Substitutions in an antibody against a DUF1330 protein

The surface this antibody covers is a patchwork of helix, strand and loop, with charged side chains scattered among hydrophobic ones. It belongs to a DUF1330 domain-containing protein from Alphaproteobacteria, and the binder is an Fv, the paired variable domains of a heavy and a light chain. Every structure and outcome here comes from computation, and none has been checked by experiment.

The target sequence is: MPKGYWVSAHRNLPDTDKYEAYAKLAVPAIEKNGGRFLVRSVTETAVENGLTGFRTVVIEFNSYEQAVAAYHSESYQNAVKELGGTQDRDFRIIEGN

The starting binder is: VH: QVQLVESGGGLVQPGGSLRLSCAASGLIFRIYSMNWVRQAPGKGLEWVSVISPNGKTKYADSVKGRFTISRHNSKNTLYLEMNSLRPEDTAVYYCARLKDILSARMDVWGQGTTVTVSS VL: DIQLTQSPSSLSASVGDRVTITCQASQDVYKFLNWYQQKPGKAPKLLIYDADRLQTGVPSRFSASGSGTDFTFTISSLQPEDIATYYCQHDWGFFYSPFTFGGGTKVEIK

Predicted complex (target, then binder):
Amino acid sequence: MPKGYWVSAHRNLPDTDKYEAYAKLAVPAIEKNGGRFLVRSVTETAVENGLTGFRTVVIEFNSYEQAVAAYHSESYQNAVKELGGTQDRDFRIIEGN
Amino acid sequence: QVQLVESGGGLVQPGGSLRLSCAASGLIFRIYSMNWVRQAPGKGLEWVSVISPNGKTKYADSVKGRFTISRHNSKNTLYLEMNSLRPEDTAVYYCARLKDILSARMDVWGQGTTVTVSS
Amino acid sequence: DIQLTQSPSSLSASVGDRVTITCQASQDVYKFLNWYQQKPGKAPKLLIYDADRLQTGVPSRFSASGSGTDFTFTISSLQPEDIATYYCQHDWGFFYSPFTFGGGTKVEIK
Repeated sequence: MPKGYWVSAHRNLPDTDKYEAYAKLAVPAIEKNGGRFLVRSVTETAVENGLTGFRTVVIEFNSYEQAVAAYHSESYQNAVKELGGTQDRDFRIIEGN
Repeated sequence: QVQLVESGGGLVQPGGSLRLSCAASGLIFRIYSMNWVRQAPGKGLEWVSVISPNGKTKYADSVKGRFTISRHNSKNTLYLEMNSLRPEDTAVYYCARLKDILSARMDVWGQGTTVTVSS
Repeated sequence: DIQLTQSPSSLSASVGDRVTITCQASQDVYKFLNWYQQKPGKAPKLLIYDADRLQTGVPSRFSASGSGTDFTFTISSLQPEDIATYYCQHDWGFFYSPFTFGGGTKVEIK
């Protein structure tokens, strides 16, 4: 069965306090919903319209449906509330090959 | 290759001042949070201070009001200005890079510079 | 503040032995816990992050596990070059909880 992925490239440097509060809830929520972090780092190299200095996250799930469900889960959405709409992310949920 | 090199340590009397520098190379310095961590002779590691890419700072209670962390991004240099030094500030001072702005794991360390505060 | 208690404070073992070190946090830190190695006279080196993830270039004989308050670090077959002090460190909260190090565990070869 093809895997599902969250692919998120940040376009801003988040408010540190809010992003810390988000991460304390989001990391457990993602893993409880079956997510595995493949990439979680600051982008050093960007080409074309990509941006350096902001975070890139790639998370793998056992299926596309699980990836979609994880984003909409109560636990993950509670984490998103901590960001207060201050985030700017190019956030895609996509099925792998 | 990422390298961090501390300098500015030395012998100083109680109440004196020193400024430590940490020269960084092989990285895009401006995008990383940077730390100072110290280790007194024969003791464990003690976090001292952190500065984020956008200039937010935090200090251990033991140094608040006496130490100032700063950075000069175009010079790839981190600083620690130490004032009102006490004998208990005697330590090897390391600079360390945080791998992620939200994760305090320190994946690159300098070799350290020694500060001795004694009369 | 979150306190980290390492056990034991020191140990002696033979080459080839399995070595286990524990770290207990005073509060739940989920998996926000890292392990460092410091060889005599050297700077610390990150070995393990996020409780159980091996840093790039670190030998596979090093491993760790745990979540919440109880964490374990293991060297599966102790080598002479593993003489060092090992530290746990939490990164639960960057600006609200100062991250702290455990007291360290000194590992020697007997």

Numbering runs sequentially along each chain, without a standard antibody scheme. At the outset the heavy chain lies mainly over target loop residues, including V42, E44 and R55. The light chain covers the target helix from T16 to E31 and the strand residues F37 and R40. Each trial modifies the incumbent, the best design so far, and is judged against it.

If light-chain F32A/G93T goes into the binder, is the complex more or less stable? Less stable, the model predicts. F32, in CDR-L1, rests against target V27, which alanine fails to reach, while the threonine in CDR-L3 only grazes target E20 and K24. Lost hydrophobic packing is a plausible cause, but the two substitutions cannot be judged separately. The starting design remains the incumbent.

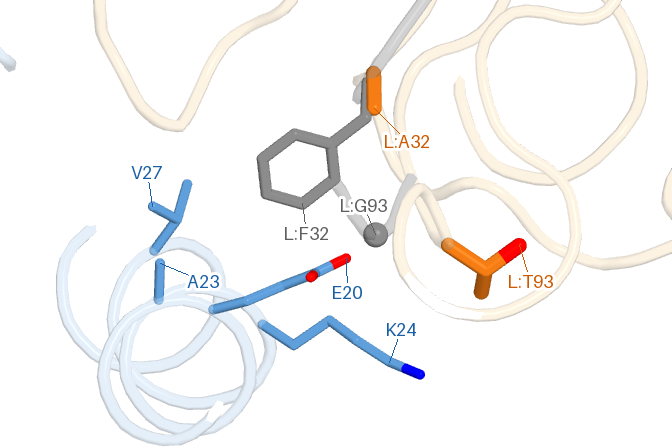
Light-chain F32A/G93T near target E20, A23, K24 and V27, with old side chains in gray, new ones in orange and target residues in blue. In every panel, a dashed line is a polar contact in that particular model; the text counts only contacts that most of the models share.

Could light-chain D50T weaken the interaction? Yes, it is predicted to. The CDR-L2 aspartate forms a salt bridge with target R40, whereas neutral threonine finds no lasting partner. R40 seems to need an opposing charge here, and D50 stays.

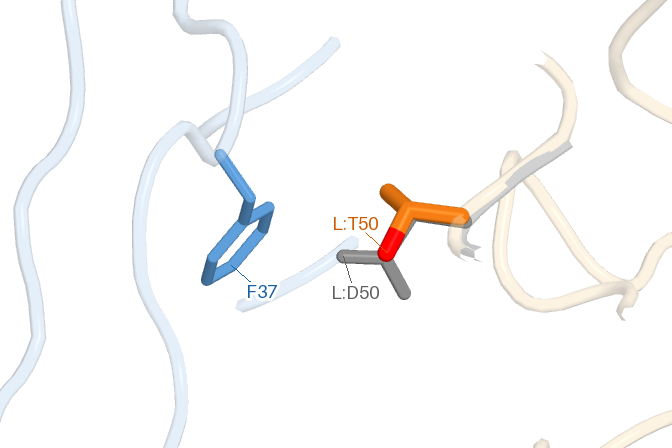
Light-chain D50T near target F37, with the old binder overlaid on the new pose.

In the model, does heavy-chain Y32F with light-chain Y30W tighten or loosen the complex? Neither; it is about the same. The original tyrosines hydrogen-bond to target E44 and E31, respectively. Both bonds go, but phenylalanine still lies against E44 and tryptophan still covers target V27, P28 and E31. Ring packing may matter more than the hydroxyls, although new contacts from heavy-chain K99 could be compensating. The incumbent keeps its tyrosines.

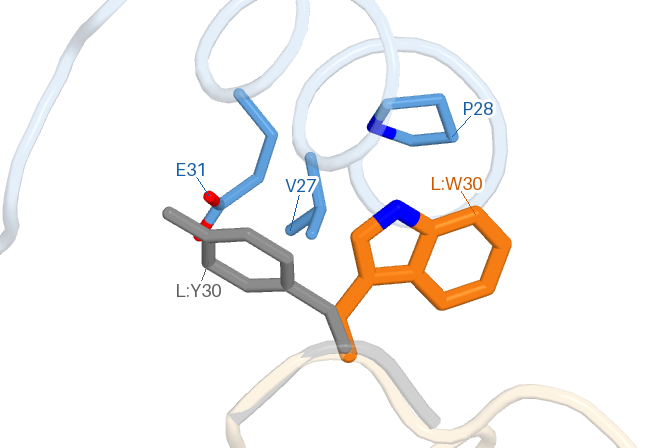
Light-chain Y30W beside target V27, P28 and E31, with the old binder overlaid on the new pose.

Does predicted binding rise after heavy-chain L27V? No, it stays about flat. Neither leucine nor valine at this CDR-H1 position holds a contact with the target, so the smaller side chain presumably has little to gain or lose. The substitution is not kept.

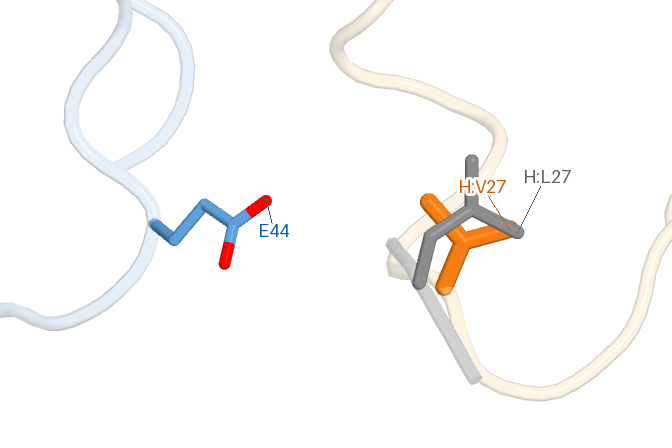
Heavy-chain L27V, with target E44 nearby.

With heavy-chain K99R and light-chain R53F, is the modelled complex more or less stable? More stable. In CDR-H3, K99 only brushes target S41 and V42, while R99 hydrogen-bonds to S41 and pairs backbone to backbone with V42. In CDR-L2, R53 gives up its packing and hydrogen bond with target F37, and F53 settles against target L38, a natural hydrophobic partner. Either substitution could account for the gain, and both pass into the new incumbent.

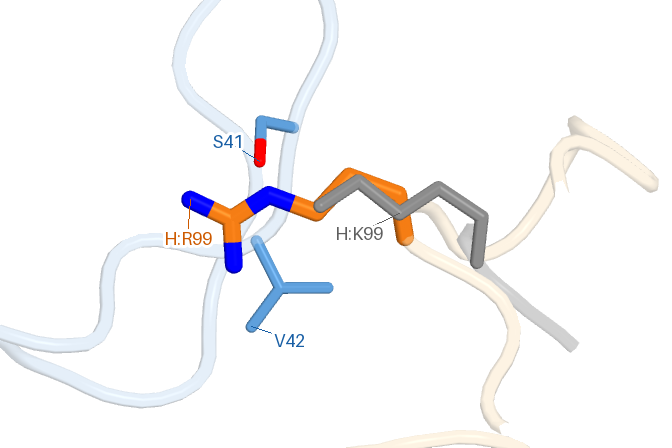
Heavy-chain K99R beside target S41 and V42.

Could heavy-chain Y32R weaken the interaction? Yes, the prediction is for weaker binding. This CDR-H1 tyrosine now lies against target V42 while hydrogen-bonding to target E44. Arginine makes a salt bridge with E44 but abandons V42, suggesting that the charge pair is worth less than the ring's packing. That fits the earlier tolerance of phenylalanine, and Y32 stays.

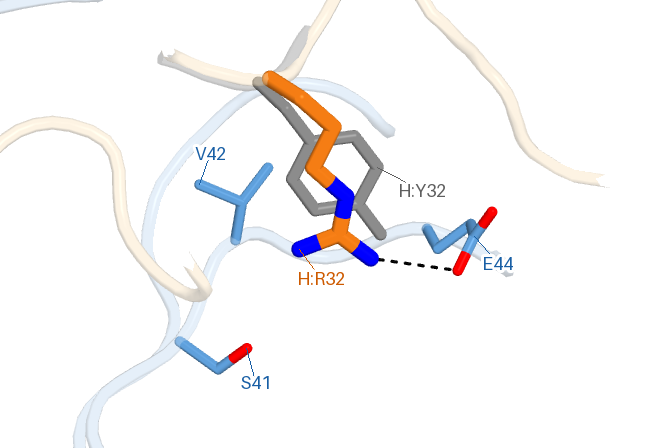
Heavy-chain Y32R near target S41, V42 and E44.

Does light-chain F94W tighten or loosen the modelled complex? It loosens it greatly. The CDR-L3 phenylalanine sits on target A23, whose small side chain lets a ring approach the helix closely. Tryptophan loses that contact and only skims target T16, and heavy-chain Y32 also leaves target V42. The larger ring probably does not fit, so F94 is retained.

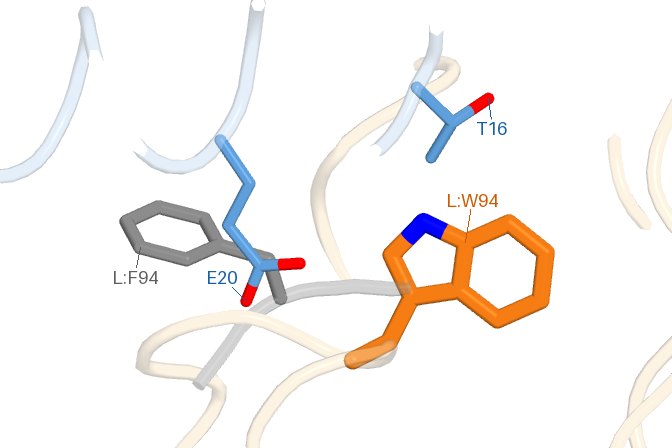
Light-chain F94W near target T16 and E20, with the old binder overlaid on the new pose.

Is binding expected to rise after heavy-chain I28F with light-chain Y96H? No, it falls sharply. Both original residues make only glancing contact. The new phenylalanine in CDR-H1 presses on target E44, and the histidine in CDR-L3 meets target D17 and E20. Meanwhile, heavy-chain R99 loses its backbone bond to target V42, and heavy-chain D100 its packing with target R40 and S41. The peripheral gains may come at the centre's expense, though neither substitution can be singled out. Both are discarded.

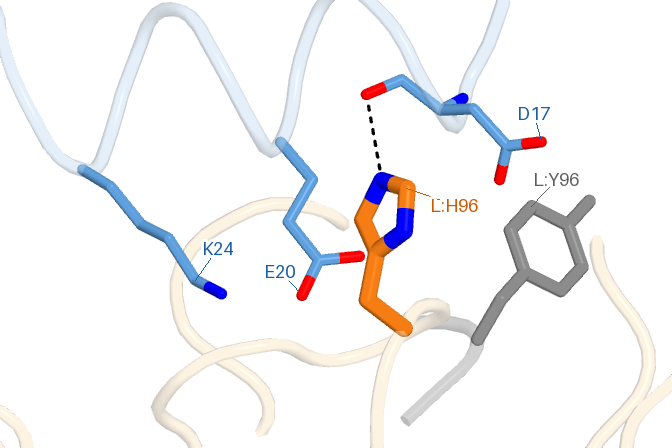
Light-chain Y96H near target D17, E20 and K24, with the old binder overlaid on the new pose.

If heavy-chain D100E goes in, is the predicted complex more or less stable? Less stable. This CDR-H3 aspartate nestles against target R40, S41 and R55 and forms a salt bridge with R55. Glutamate keeps the bridge but loses the snug fit, and the neighbouring backbone bond to target V42 disappears. With the charge unchanged, the extra methylene is the likely problem. The incumbent keeps D100.

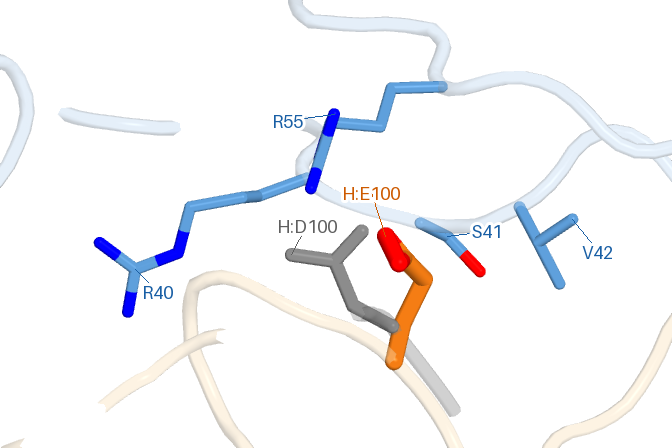
Heavy-chain D100E among target R40, S41, V42 and R55.

Could light-chain Y30D weaken the interaction? Yes, the model expects so. The CDR-L1 tyrosine spans target V27, P28 and E31. Aspartate reaches only E31, putting two negative charges together and uncovering the hydrophobic pair. Both effects probably hurt, and the tolerated tryptophan suffered from neither. Y30 remains.

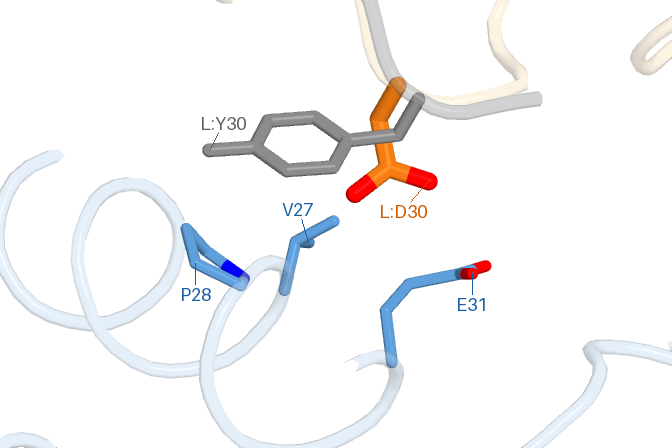
Light-chain Y30D beside target V27, P28 and E31.

In the model, does light-chain Y96E tighten or loosen the complex? It tightens it. The CDR-L3 tyrosine hardly meets target E20, whereas glutamate forms a salt bridge with target K24. An underused ring is apparently worth trading for a complementary charge, a pairing that histidine did not make here. Y96E joins the incumbent.

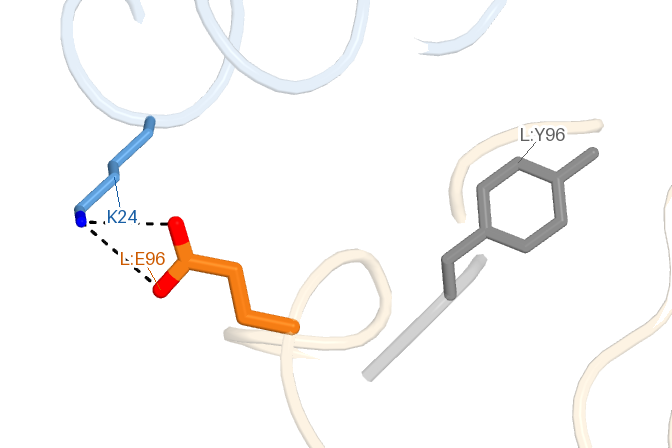
Light-chain Y96E beside target K24, with the old binder overlaid on the new pose.

Does computed binding rise after heavy-chain N54G? No, it holds roughly level. The CDR-H2 asparagine leans on target L13, and glycine gives up that contact. A polar side chain against a leucine at the rim probably contributes little. With no gain on offer, N54 stays.

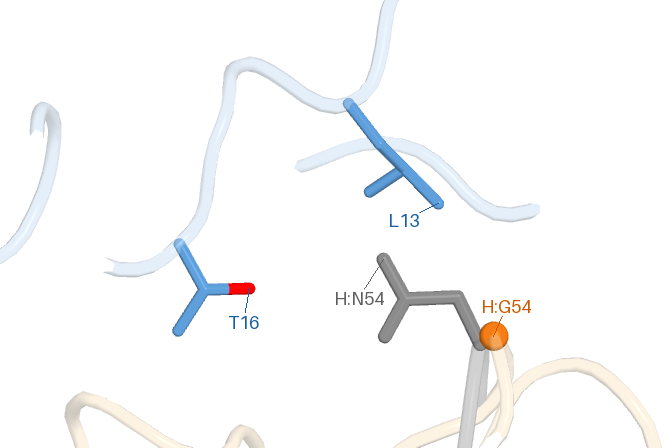
Heavy-chain N54G near target L13 and T16.

With light-chain F53Y, is the complex predicted to be more or less stable? Much less stable. Phenylalanine by now lies against target R36 and L38. Tyrosine shifts to target F37 and hydrogen-bonds to its backbone, as the original arginine did, while light-chain F32 loses its packing with target F37 and R40. The hydroxyl seems to draw the ring out of a better seat. The incumbent retains F53.

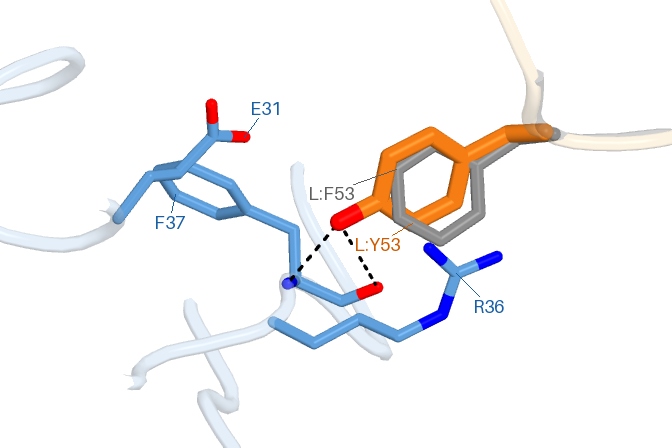
Light-chain F53Y near target E31, R36 and F37, with the old binder overlaid on the new pose.

Could heavy-chain L98A weaken the interaction? Unlikely; it is predicted to strengthen it. Neither residue at this CDR-H3 position holds a target contact. Nearby, heavy-chain D100 gains a salt bridge with target R40, though other contacts go, including one between heavy-chain K58 and target E20. The smaller side chain may let the loop settle differently, but the contacts do not fully explain the gain. L98A is carried forward.

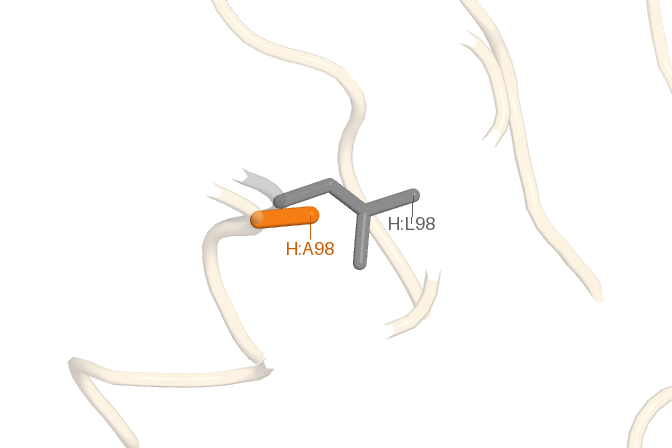
Heavy-chain L98A, with no target residue close enough to be drawn.

Does light-chain F95A tighten or loosen the modelled complex? Neither, to any clear degree. The CDR-L3 ring lies against target K24, and alanine loses touch with it. Elsewhere, heavy-chain L102 regains target Y19 and light-chain F32 regains target F37, so the ring may be dispensable or its loss offset. The incumbent is unchanged.

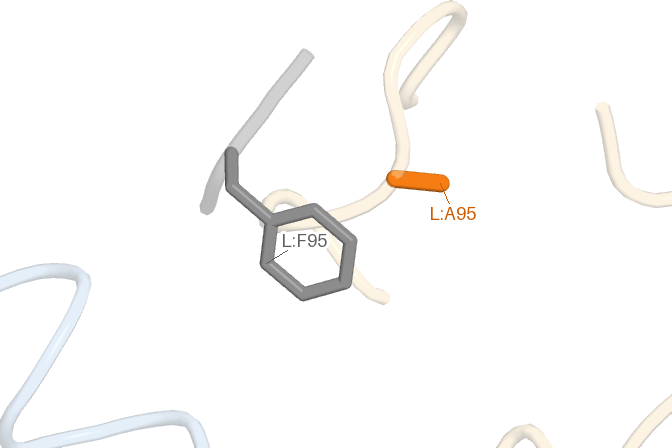
Light-chain F95A, with the old binder overlaid on the new pose and no target residue close enough to be drawn.

Does predicted binding rise after light-chain D91G? No, it drops steeply. This CDR-L3 aspartate makes only marginal contact with target R40, and glycine makes none, which hardly accounts for so large a loss. The aspartate may help balance the positive charge around R40, or glycine may leave the loop too flexible. D91 stays.

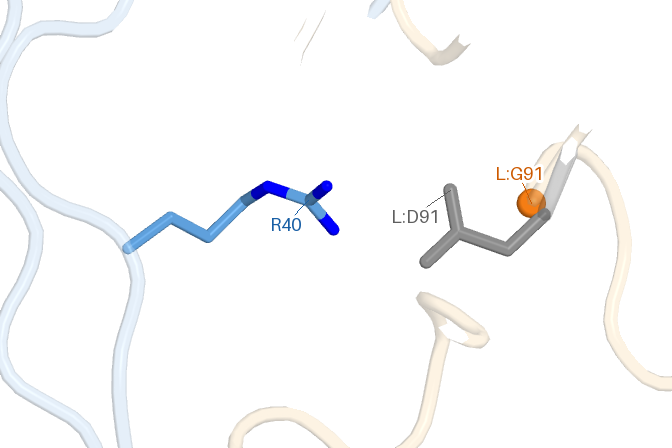
Light-chain D91G near target R40.

The best design overall therefore carries heavy-chain L98A/K99R and light-chain R53F/Y96E. It is predicted to bind far better than the starting design, with a confidently modelled interface.

Its sequence is: VH: QVQLVESGGGLVQPGGSLRLSCAASGLIFRIYSMNWVRQAPGKGLEWVSVISPNGKTKYADSVKGRFTISRHNSKNTLYLEMNSLRPEDTAVYYCARARDILSARMDVWGQGTTVTVSS VL: DIQLTQSPSSLSASVGDRVTITCQASQDVYKFLNWYQQKPGKAPKLLIYDADFLQTGVPSRFSASGSGTDFTFTISSLQPEDIATYYCQHDWGFFESPFTFGGGTKVEIK

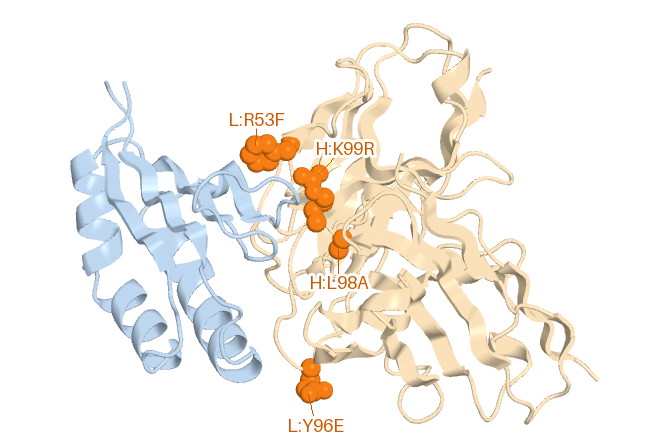
The whole final complex, with the target in pale blue, the binder in pale orange and the side chains that differ from the start as orange spheres.

What does this target want from a binder? Around target R40 and R55, the predictions favor aspartates at heavy-chain 100 and light-chain 50 and 91. They also favor glutamate at light-chain 96, opposite target K24, and a small residue at heavy-chain 98. Arginine at heavy-chain 99, beside target S41 and V42, belongs to the favored design, although it is never tested alone.

Aromatic rings carry much of the remaining interface. The predictions favor them at heavy-chain 32, against target V42 and E44, and at light-chain 30, over target V27 and P28. Phenylalanine is preferred at light-chain 53, on target R36 and L38, and at light-chain 94, on target A23. Light-chain F32 is probably worth keeping too, while heavy-chain 27 and 54 and light-chain 95 appear more forgiving.

The models argue against replacing a well-seated ring with a charge, placing an acid beside target E31, or stripping acids from around target R40. They also warn against enlarging a residue that already fits, since even one extra methylene or hydroxyl can reduce predicted binding.